Q: What is the target, and where does the binder sit on it?

A: It is a response regulator receiver protein, and the binder, a nanobody, sits on a patch of helices and neighbouring loops. All structures and outcomes here come from computed models of the interface, not from measurements.

Q: Here is the target sequence: MNKTEILVVGRHEQILETVVRLINNNPEWHGVGALTNAEAIQLFNHEVFDLVLLSSGIDKTEENDLRAYFIDHRPNTLIVQHYGGGSGLLTAEIYEALKNKQ

And here is the starting nanobody: EVQLVESGGGVVQPGGSLRLSCAASGFTFRILLEYWYRQAAGIERELIASIYDDGRLNYADSVKGRFTISRDNSENTMYLQMNSLRAEDTGLYYCVKWLLDLDDPDDIDAVWGQGTLVTVSS

Computed backbone of the complex, before any changes:
Amino acid sequence: MNKTEILVVGRHEQILETVVRLINNNPEWHGVGALTNAEAIQLFNHEVFDLVLLSSGIDKTEENDLRAYFIDHRPNTLIVQHYGGGSGLLTAEIYEALKNKQ
Amino acid sequence: EVQLVESGGGVVQPGGSLRLSCAASGFTFRILLEYWYRQAAGIERELIASIYDDGRLNYADSVKGRFTISRDNSENTMYLQMNSLRAEDTGLYYCVKWLLDLDDPDDIDAVWGQGTLVTVSS
Repeated sequence: MNKTEILVVGRHEQILETVVRLINNNPEWHGVGALTNAEAIQLFNHEVFDLVLLSSGIDKTEENDLRAYFIDHRPNTLIVQHYGGGSGLLTAEIYEALKNKQ
Repeated sequence: EVQLVESGGGVVQPGGSLRLSCAASGFTFRILLEYWYRQAAGIERELIASIYDDGRLNYADSVKGRFTISRDNSENTMYLQMNSLRAEDTGLYYCVKWLLDLDDPDDIDAVWGQGTLVTVSS
């Protein structure tokens, strides 16, 4: 039984750590975090992710660079902006994104 | 429940200055990251300035050297000092704070203000 693989990209270590921990509390999901575009690209190149969450602190230029890279290398990658909300909103955002993939 | 109160917007001539402020109510949370977005009519929101709980600052290229983000931790208030204002700075400015609930460390949430209007007119 394979877990859904989720890459979380953010800029604040504690926010990122908490988001990744909340994802990994779900037995259906496996989350890893990146604090920089370079780290995110490195992880993306070495693993296959079902979903990329773009989290807090990423400016528009950085977001556009990441989206361009991910789509160019795997066009079917789901990319979702996580604007905030509590832990319940995170779960709902992930389920909604995965539902739309099907 | 946390609410953000923005103030300081208004009408100003090109080259002028404004100081925006954003205060949060409550004291049972820790502020992790604060920033300002701006939105001009028909354009997506732009992240213009950020201040981290460790003191790191970030600015969009369009405002570097003209805008300064700061905060007063004793008042849970963030400021945006805007100097050398240009017509292109016209827009609705939103403050955002990422809050950690001190009673529930899994409860991290971003709270948005309703925005304060800045108009730079010649």

Which residues make up the site?

A: It includes the target's Arg11 and His12, the following helix with Gln14, Ile15, Thr18 and Arg21, and loops at Ser56 to Asp59 and Tyr83 to Gly86, leading into Ser87. Numbering is sequential along each chain, with no antibody scheme. Each variant is compared with the baseline, the best design so far.

Q: What happens with Tyr52 to Phe in the binder's CDR2?

A: Predicted affinity is about the same, so the baseline stays. Either ring rests against the target's Arg11 and His12, which suggests the hydroxyl adds little.

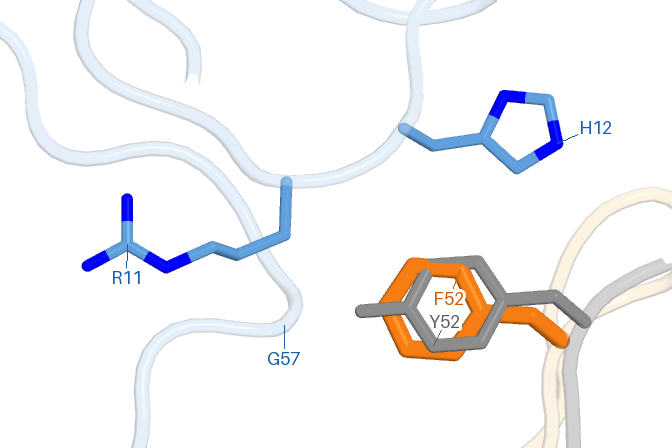
Tyr52 to Phe beside target Arg11, His12 and Gly57, with the old side chain gray, the new one orange and target residues blue. Each close-up shows one of several predicted models, with close polar atoms joined by dashes; a bond that most other predictions lack is treated as absent in the text.

Q: What about Asp53 to Tyr in CDR2, with Asp106 to Tyr in CDR3?

A: The modelled interaction gets much weaker. In the baseline, Asp53 hydrogen-bonds to target His12 and Asp106 forms a salt bridge with target Arg21. Bulky, neutral rings may suit neither role, but the variant cannot be placed reliably, and the two effects cannot be separated.

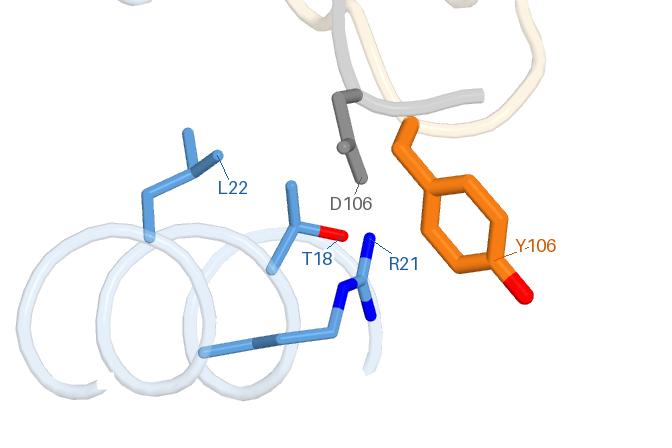
Asp106 to Tyr near target Thr18, Arg21 and Leu22, with the variant laid onto the earlier design's pose.

Q: And Leu32 to Val in CDR1, Arg56 to Asn in CDR2 and Leu100 to Ile in CDR3?

A: Predicted affinity hardly moves, and none is kept. Val32 retains the backbone hydrogen bond to target His12 and the packing on His12 and Ile15, but loses target Gln14, which Ile100 now meets more fully than leucine did. Asn56 gives up a faint contact with target Arg11. New contacts with target Gly57 and Ser87 may offset the losses.

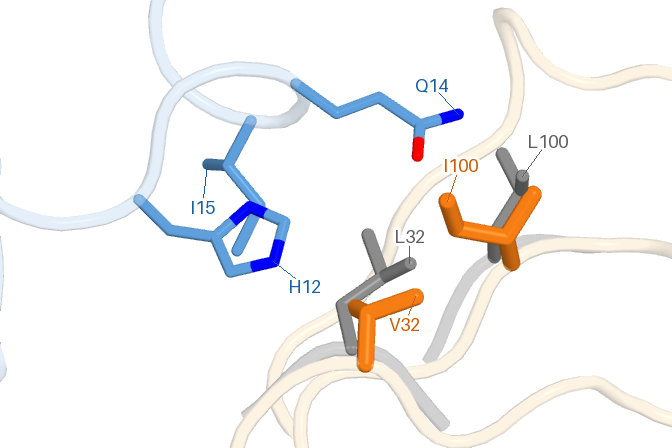
Leu32 to Val and Leu100 to Ile beside target His12, Gln14 and Ile15.

Q: Suppose Tyr52 to Phe comes with Trp98 to Phe and Asp107 to Glu in CDR3?

A: The modelled interaction is about as strong as before, so the baseline stands. Position 52 keeps its contacts. The smaller ring at 98 still lies against target Ile15, trading Gly84 for Ser56, and Glu107 only grazes target Ser87, where aspartate had no lasting partner.

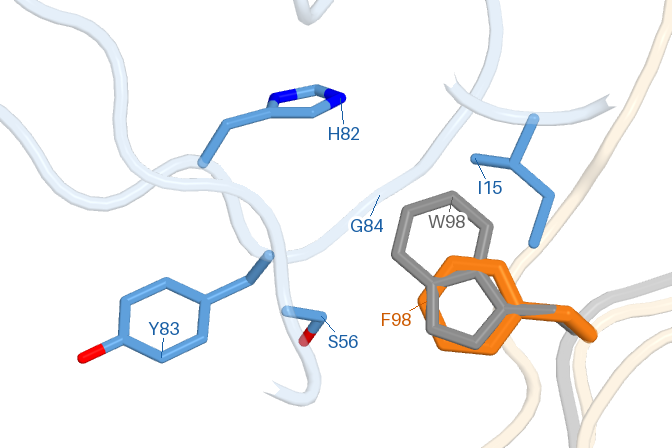
Trp98 to Phe among target Ile15, Ser56 and Gly84.

Q: How do Asn58 to His in CDR2 and Ile108 to Leu in CDR3 fare?

A: Predicted affinity is higher, and this becomes the baseline. Asn58 only brushed target Asp59, whereas His58 packs against it and forms a hydrogen bond, a natural pairing for imidazole and carboxylate. Leu108 keeps the packing on target Ile15 and Thr18 and adds a backbone-to-backbone hydrogen bond with target Ser87, which the backbone of binder Asp106 now bonds to as well. Leucine's different branching may let the loop settle closer, though either edit could be responsible for the gain.

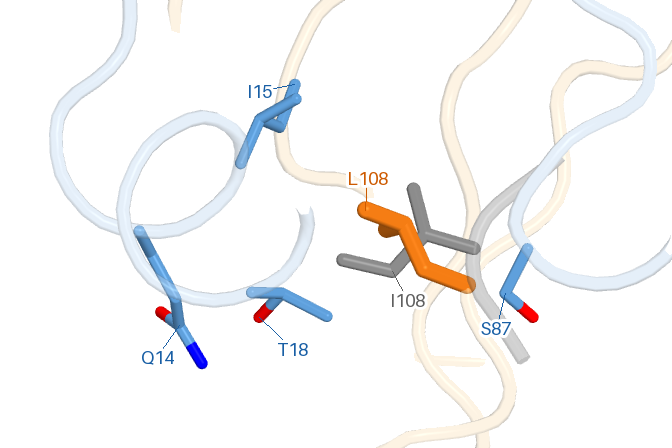
Ile108 to Leu beside target Gln14, Ile15, Thr18 and Ser87.

Q: What do Leu32 to Ile and Leu108 to Ala do?

A: They weaken the modelled interaction and are dropped. Ile32 loses the backbone bond to target His12 and the contact with Gln14. Ala108, probably too short to cover the helix, scarcely reaches target Thr18 and leaves Ile15, and the bonds to target Ser87 vanish. New contacts with target Ser56 do not make up for this.

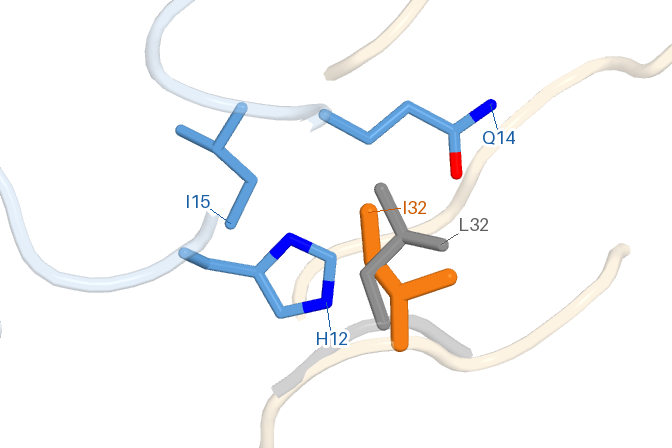
Leu32 to Ile next to target His12, Gln14 and Ile15.

Q: What of Asp53 to Tyr and Tyr59 to Arg in CDR2, plus Pro105 to Gln in CDR3?

A: Predicted affinity is far lower, with no dependable model of the complex. Binder Tyr59 only skimmed target Asp59, as Pro105 did target Thr18 and Arg21. Losing Asp53's hydrogen bond to target His12 is a plausible cause, though removing proline could also loosen CDR3.

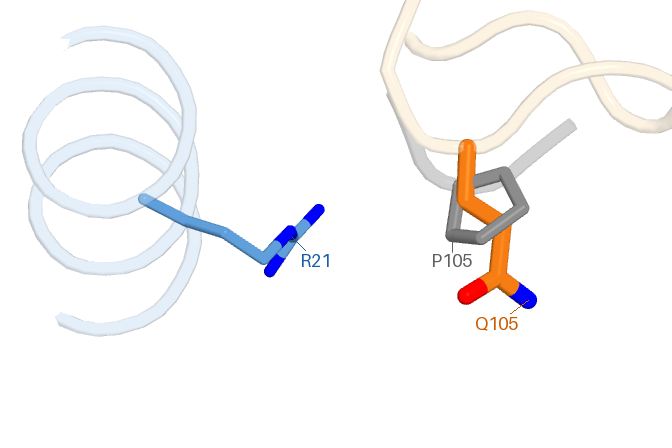
Pro105 to Gln near target Arg21.

Q: And Asp53 to Lys, Tyr59 to Arg and Asp106 to Ser?

A: The modelled interaction again gets much weaker, and the binder's position is uncertain. The carboxylates that engaged target His12 and Arg21 are gone. Two positive charges are also added, which may sit poorly at a site carrying Arg11 and Arg21.

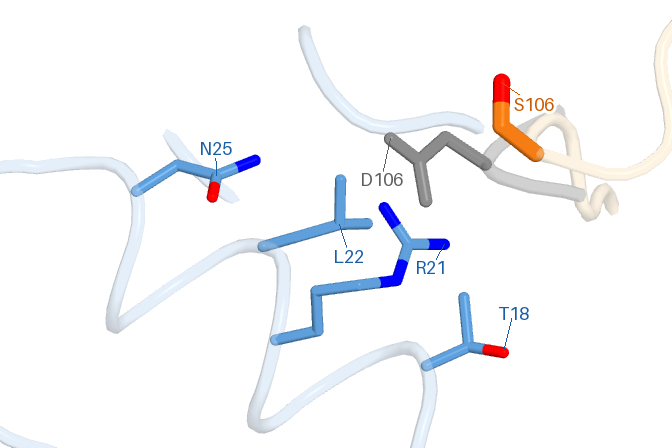
Asp106 to Ser near target Thr18, Arg21, Leu22 and Asn25.

Q: How about Leu32 to Ile and Tyr35 to Phe in CDR1, with Asp53 to Ile?

A: Much lower predicted affinity results, without a trustworthy placement. Leu32 and Asp53 both hydrogen-bonded to target His12, while Tyr35 just reached target Ser56. Isoleucine's side chain cannot replace aspartate's bond, so disruption around His12 is a reasonable guess.

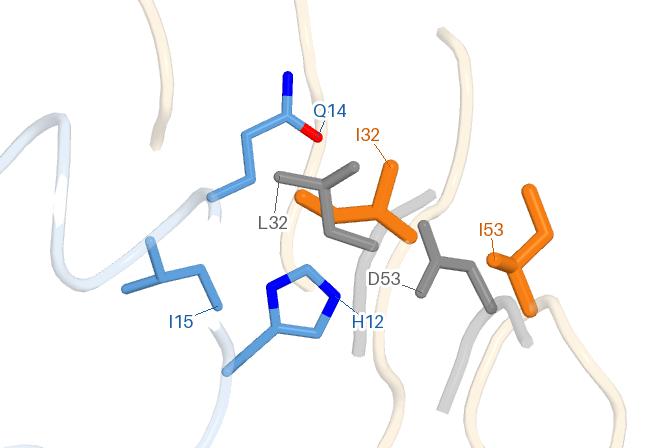
Leu32 to Ile and Asp53 to Ile by target His12, Gln14 and Ile15.

Q: What comes of His58 to Phe with Leu108 to Thr?

A: The modelled interaction gets weaker, so the baseline holds. Phe58 still lies against target Asp59 but cannot hydrogen-bond to it. The smaller, more polar Thr108 keeps target Thr18 and loses Ile15, and the backbone bonds to target Ser87 go too. Added contacts with target Ser56 and Gly57 apparently count for less.

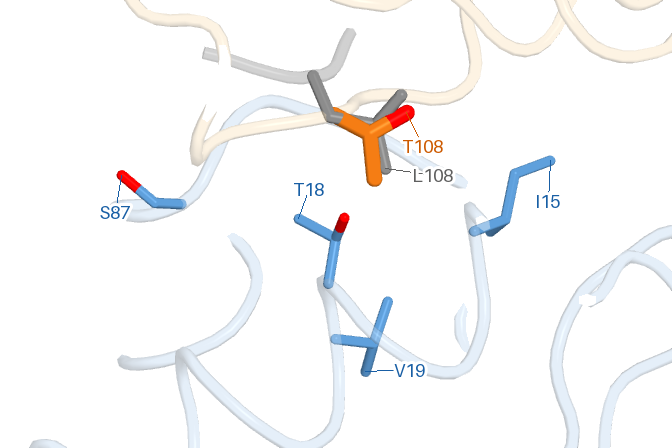
Leu108 to Thr among target Ile15, Thr18, Val19 and Ser87.

Q: And His58 to Asp with Asp106 to Met?

A: Predicted affinity is far lower. Asp58 has no stable contact with target Asp59, as expected if the like charges repel. Met106 leans on target Arg21 but loses the salt bridge, along with the contacts to target Leu22 and Ser87. Two well-matched polar pairings disappear together, so their shares are unknown.

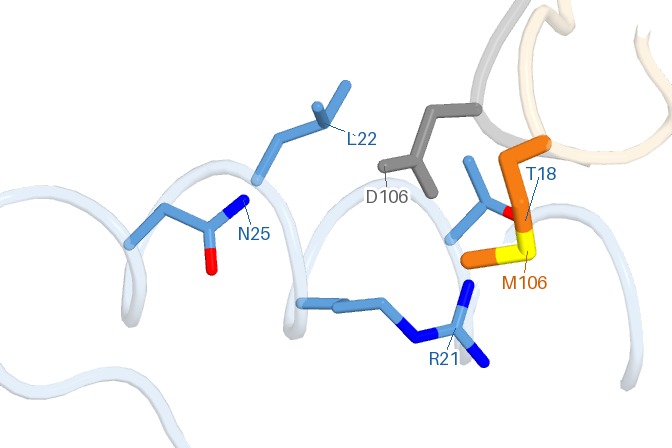
Asp106 to Met near target Thr18, Arg21, Leu22 and Asn25.

Q: What if Tyr52 to Phe joins Asp101 to Ser and Leu102 to Arg in CDR3?

A: The modelled interaction gets stronger, and all three enter the baseline. Phe52 rests on target Arg11 and His12 as tyrosine did, and positions 101 and 102 have no consistent target contact before or after. Binder Tyr35 gains packing on target Ser56, but the contacts do not really explain the result.

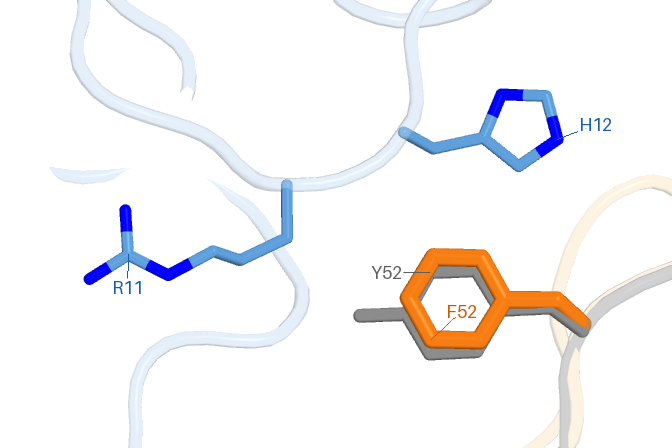
Tyr52 to Phe against target Arg11 and His12.

Q: What about Arg30 to Asn in CDR1, with Asp107 to Glu?

A: Predicted affinity is essentially unchanged, and neither is carried forward. Arg30's hydrogen bond to target Gln14 is lost, which suggests it is dispensable. Neither acid at 107 holds a contact with the target.

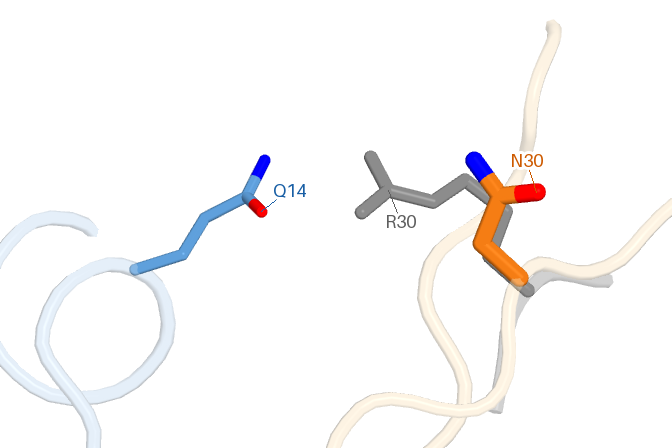
Arg30 to Asn near target Gln14.

Q: And Tyr35 to Ile alone?

A: Predicted affinity is higher, making this the new baseline. Tyr35 packed against target Ser56, while Ile35 only brushes Ser56 and Gly57. Binder Trp98 now hydrogen-bonds to that serine, and Leu108 gains another backbone bond to target Ser87, although binder Asp109 and Ala110 lose their contacts with target Gly86 and Gly84. The smaller side chain may give CDR3 room to seat differently.

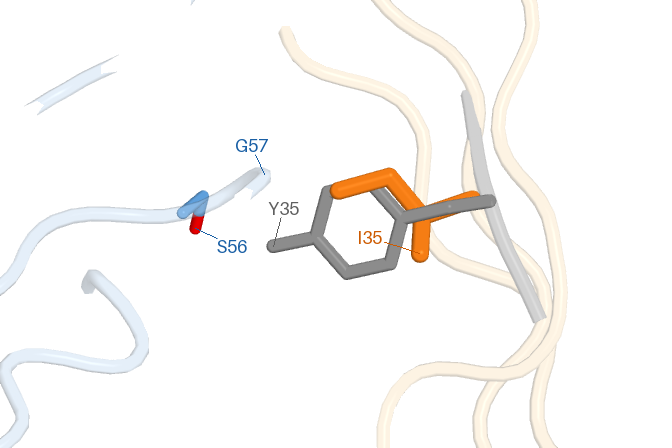
Tyr35 to Ile beside target Ser56 and Gly57.

Q: What does Leu108 to Ser do alone?

A: It makes the modelled interaction weaker, so leucine stays. Serine has only a glancing contact with target Thr18 and loses Ile15 and Ser87. Binder Asp106 also lets go of target Leu22 and Ser87, while Asp109 picks up target Gly85. This single edit suggests that leucine's hydrophobic packing holds the surrounding loop in place.

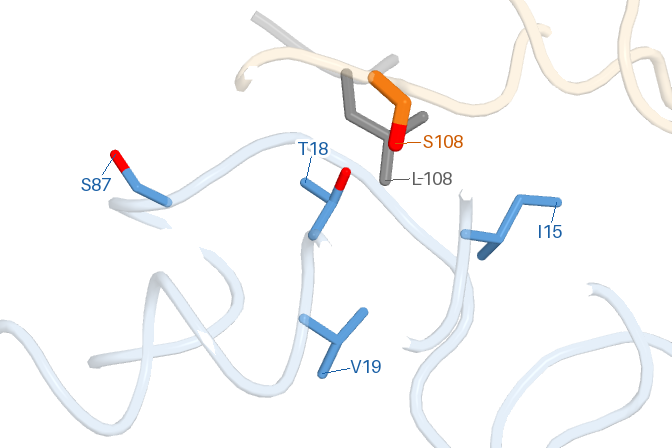
Leu108 to Ser among target Ile15, Thr18, Val19 and Ser87.

Q: How does a variant with Ile35 to Tyr, Asp106 to Asn and Leu108 to Asn fare?

A: Its predicted affinity is lower, and it is set aside. New hydrogen bonds do form: Tyr35 to target Ser56, Asn106's backbone to target Thr18 and Arg21, and Asn108 to target Thr18 and the Gln14 backbone. But these positions lose the salt bridge and their contacts with target Ile15, Leu22 and Ser87, while binder Trp98 leaves target Ser56 and Leu100 leaves target Gln14. The new polar bonds seem a poor exchange.

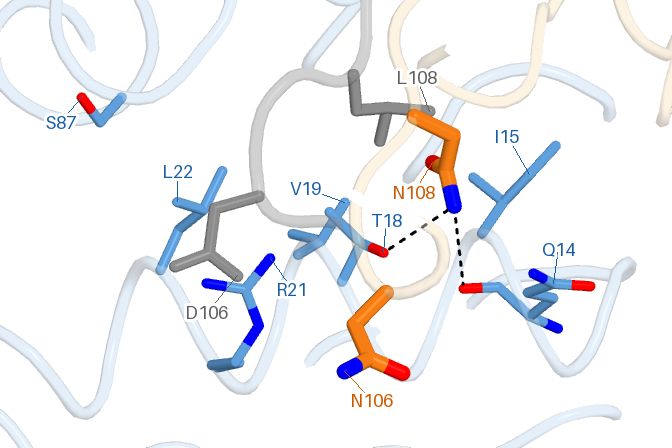
Leu108 to Asn and Asp106 to Asn near target Gln14, Ile15, Thr18, Arg21 and Ser87.

Q: And Ile35 to Tyr, Phe52 to Tyr and Arg102 to Pro?

A: The modelled interaction gets weaker, leaving the baseline in place. Tyr35 returns to target Ser56, Tyr52 keeps target Arg11 and His12, and position 102 still has no regular partner. Binder Leu33 loses its contact with target His12. The result fits the earlier preference for isoleucine at 35, though proline might also reshape CDR3.

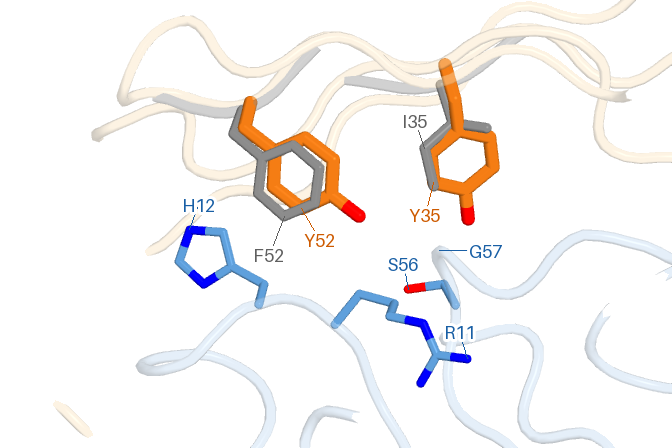
Phe52 to Tyr and Ile35 to Tyr by target Arg11, His12, Ser56 and Gly57.

Q: Which design comes out best overall?

A: The one carrying Tyr35 to Ile, Tyr52 to Phe, Asn58 to His, Asp101 to Ser, Leu102 to Arg and Ile108 to Leu. Its predicted affinity is far higher than the starting design's, and its interface is modelled with confidence.

Its sequence is: EVQLVESGGGVVQPGGSLRLSCAASGFTFRILLEIWYRQAAGIERELIASIFDDGRLHYADSVKGRFTISRDNSENTMYLQMNSLRAEDTGLYYCVKWLLSRDDPDDLDAVWGQGTLVTVSS

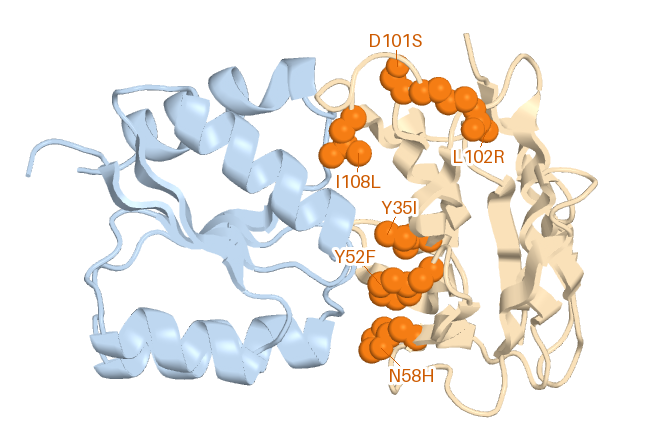
The whole final complex, with the target pale blue, the binder pale orange and side chains that differ from the start as orange spheres.

Q: So what does this target want from a binder?

A: The predictions favor hydrophobic cover over target Ile15, supplied by binder Leu32, Leu33, Trp98 and Leu108, with CDR3 backbone bonds to target Ser87. Single edits support leucine over serine at 108 and isoleucine over tyrosine at 35. At 52, either phenylalanine or tyrosine serves against target Arg11 and His12.

Around that core, they favor matched polar partners: binder Asp53 for target His12, His58 for target Asp59 and Asp106 for target Arg21, although this evidence comes from combined edits. In the final model, binder Arg56 also pairs with target Glu13, and framework Tyr37 and Trp112 rest on target Tyr83.

The predictions argue against small or polar residues at binder position 108, an acid at 58, and replacing Asp53 or Asp106. Every variant that changes either aspartate has lower predicted affinity, and none lacking Asp53 can be placed reliably on the target.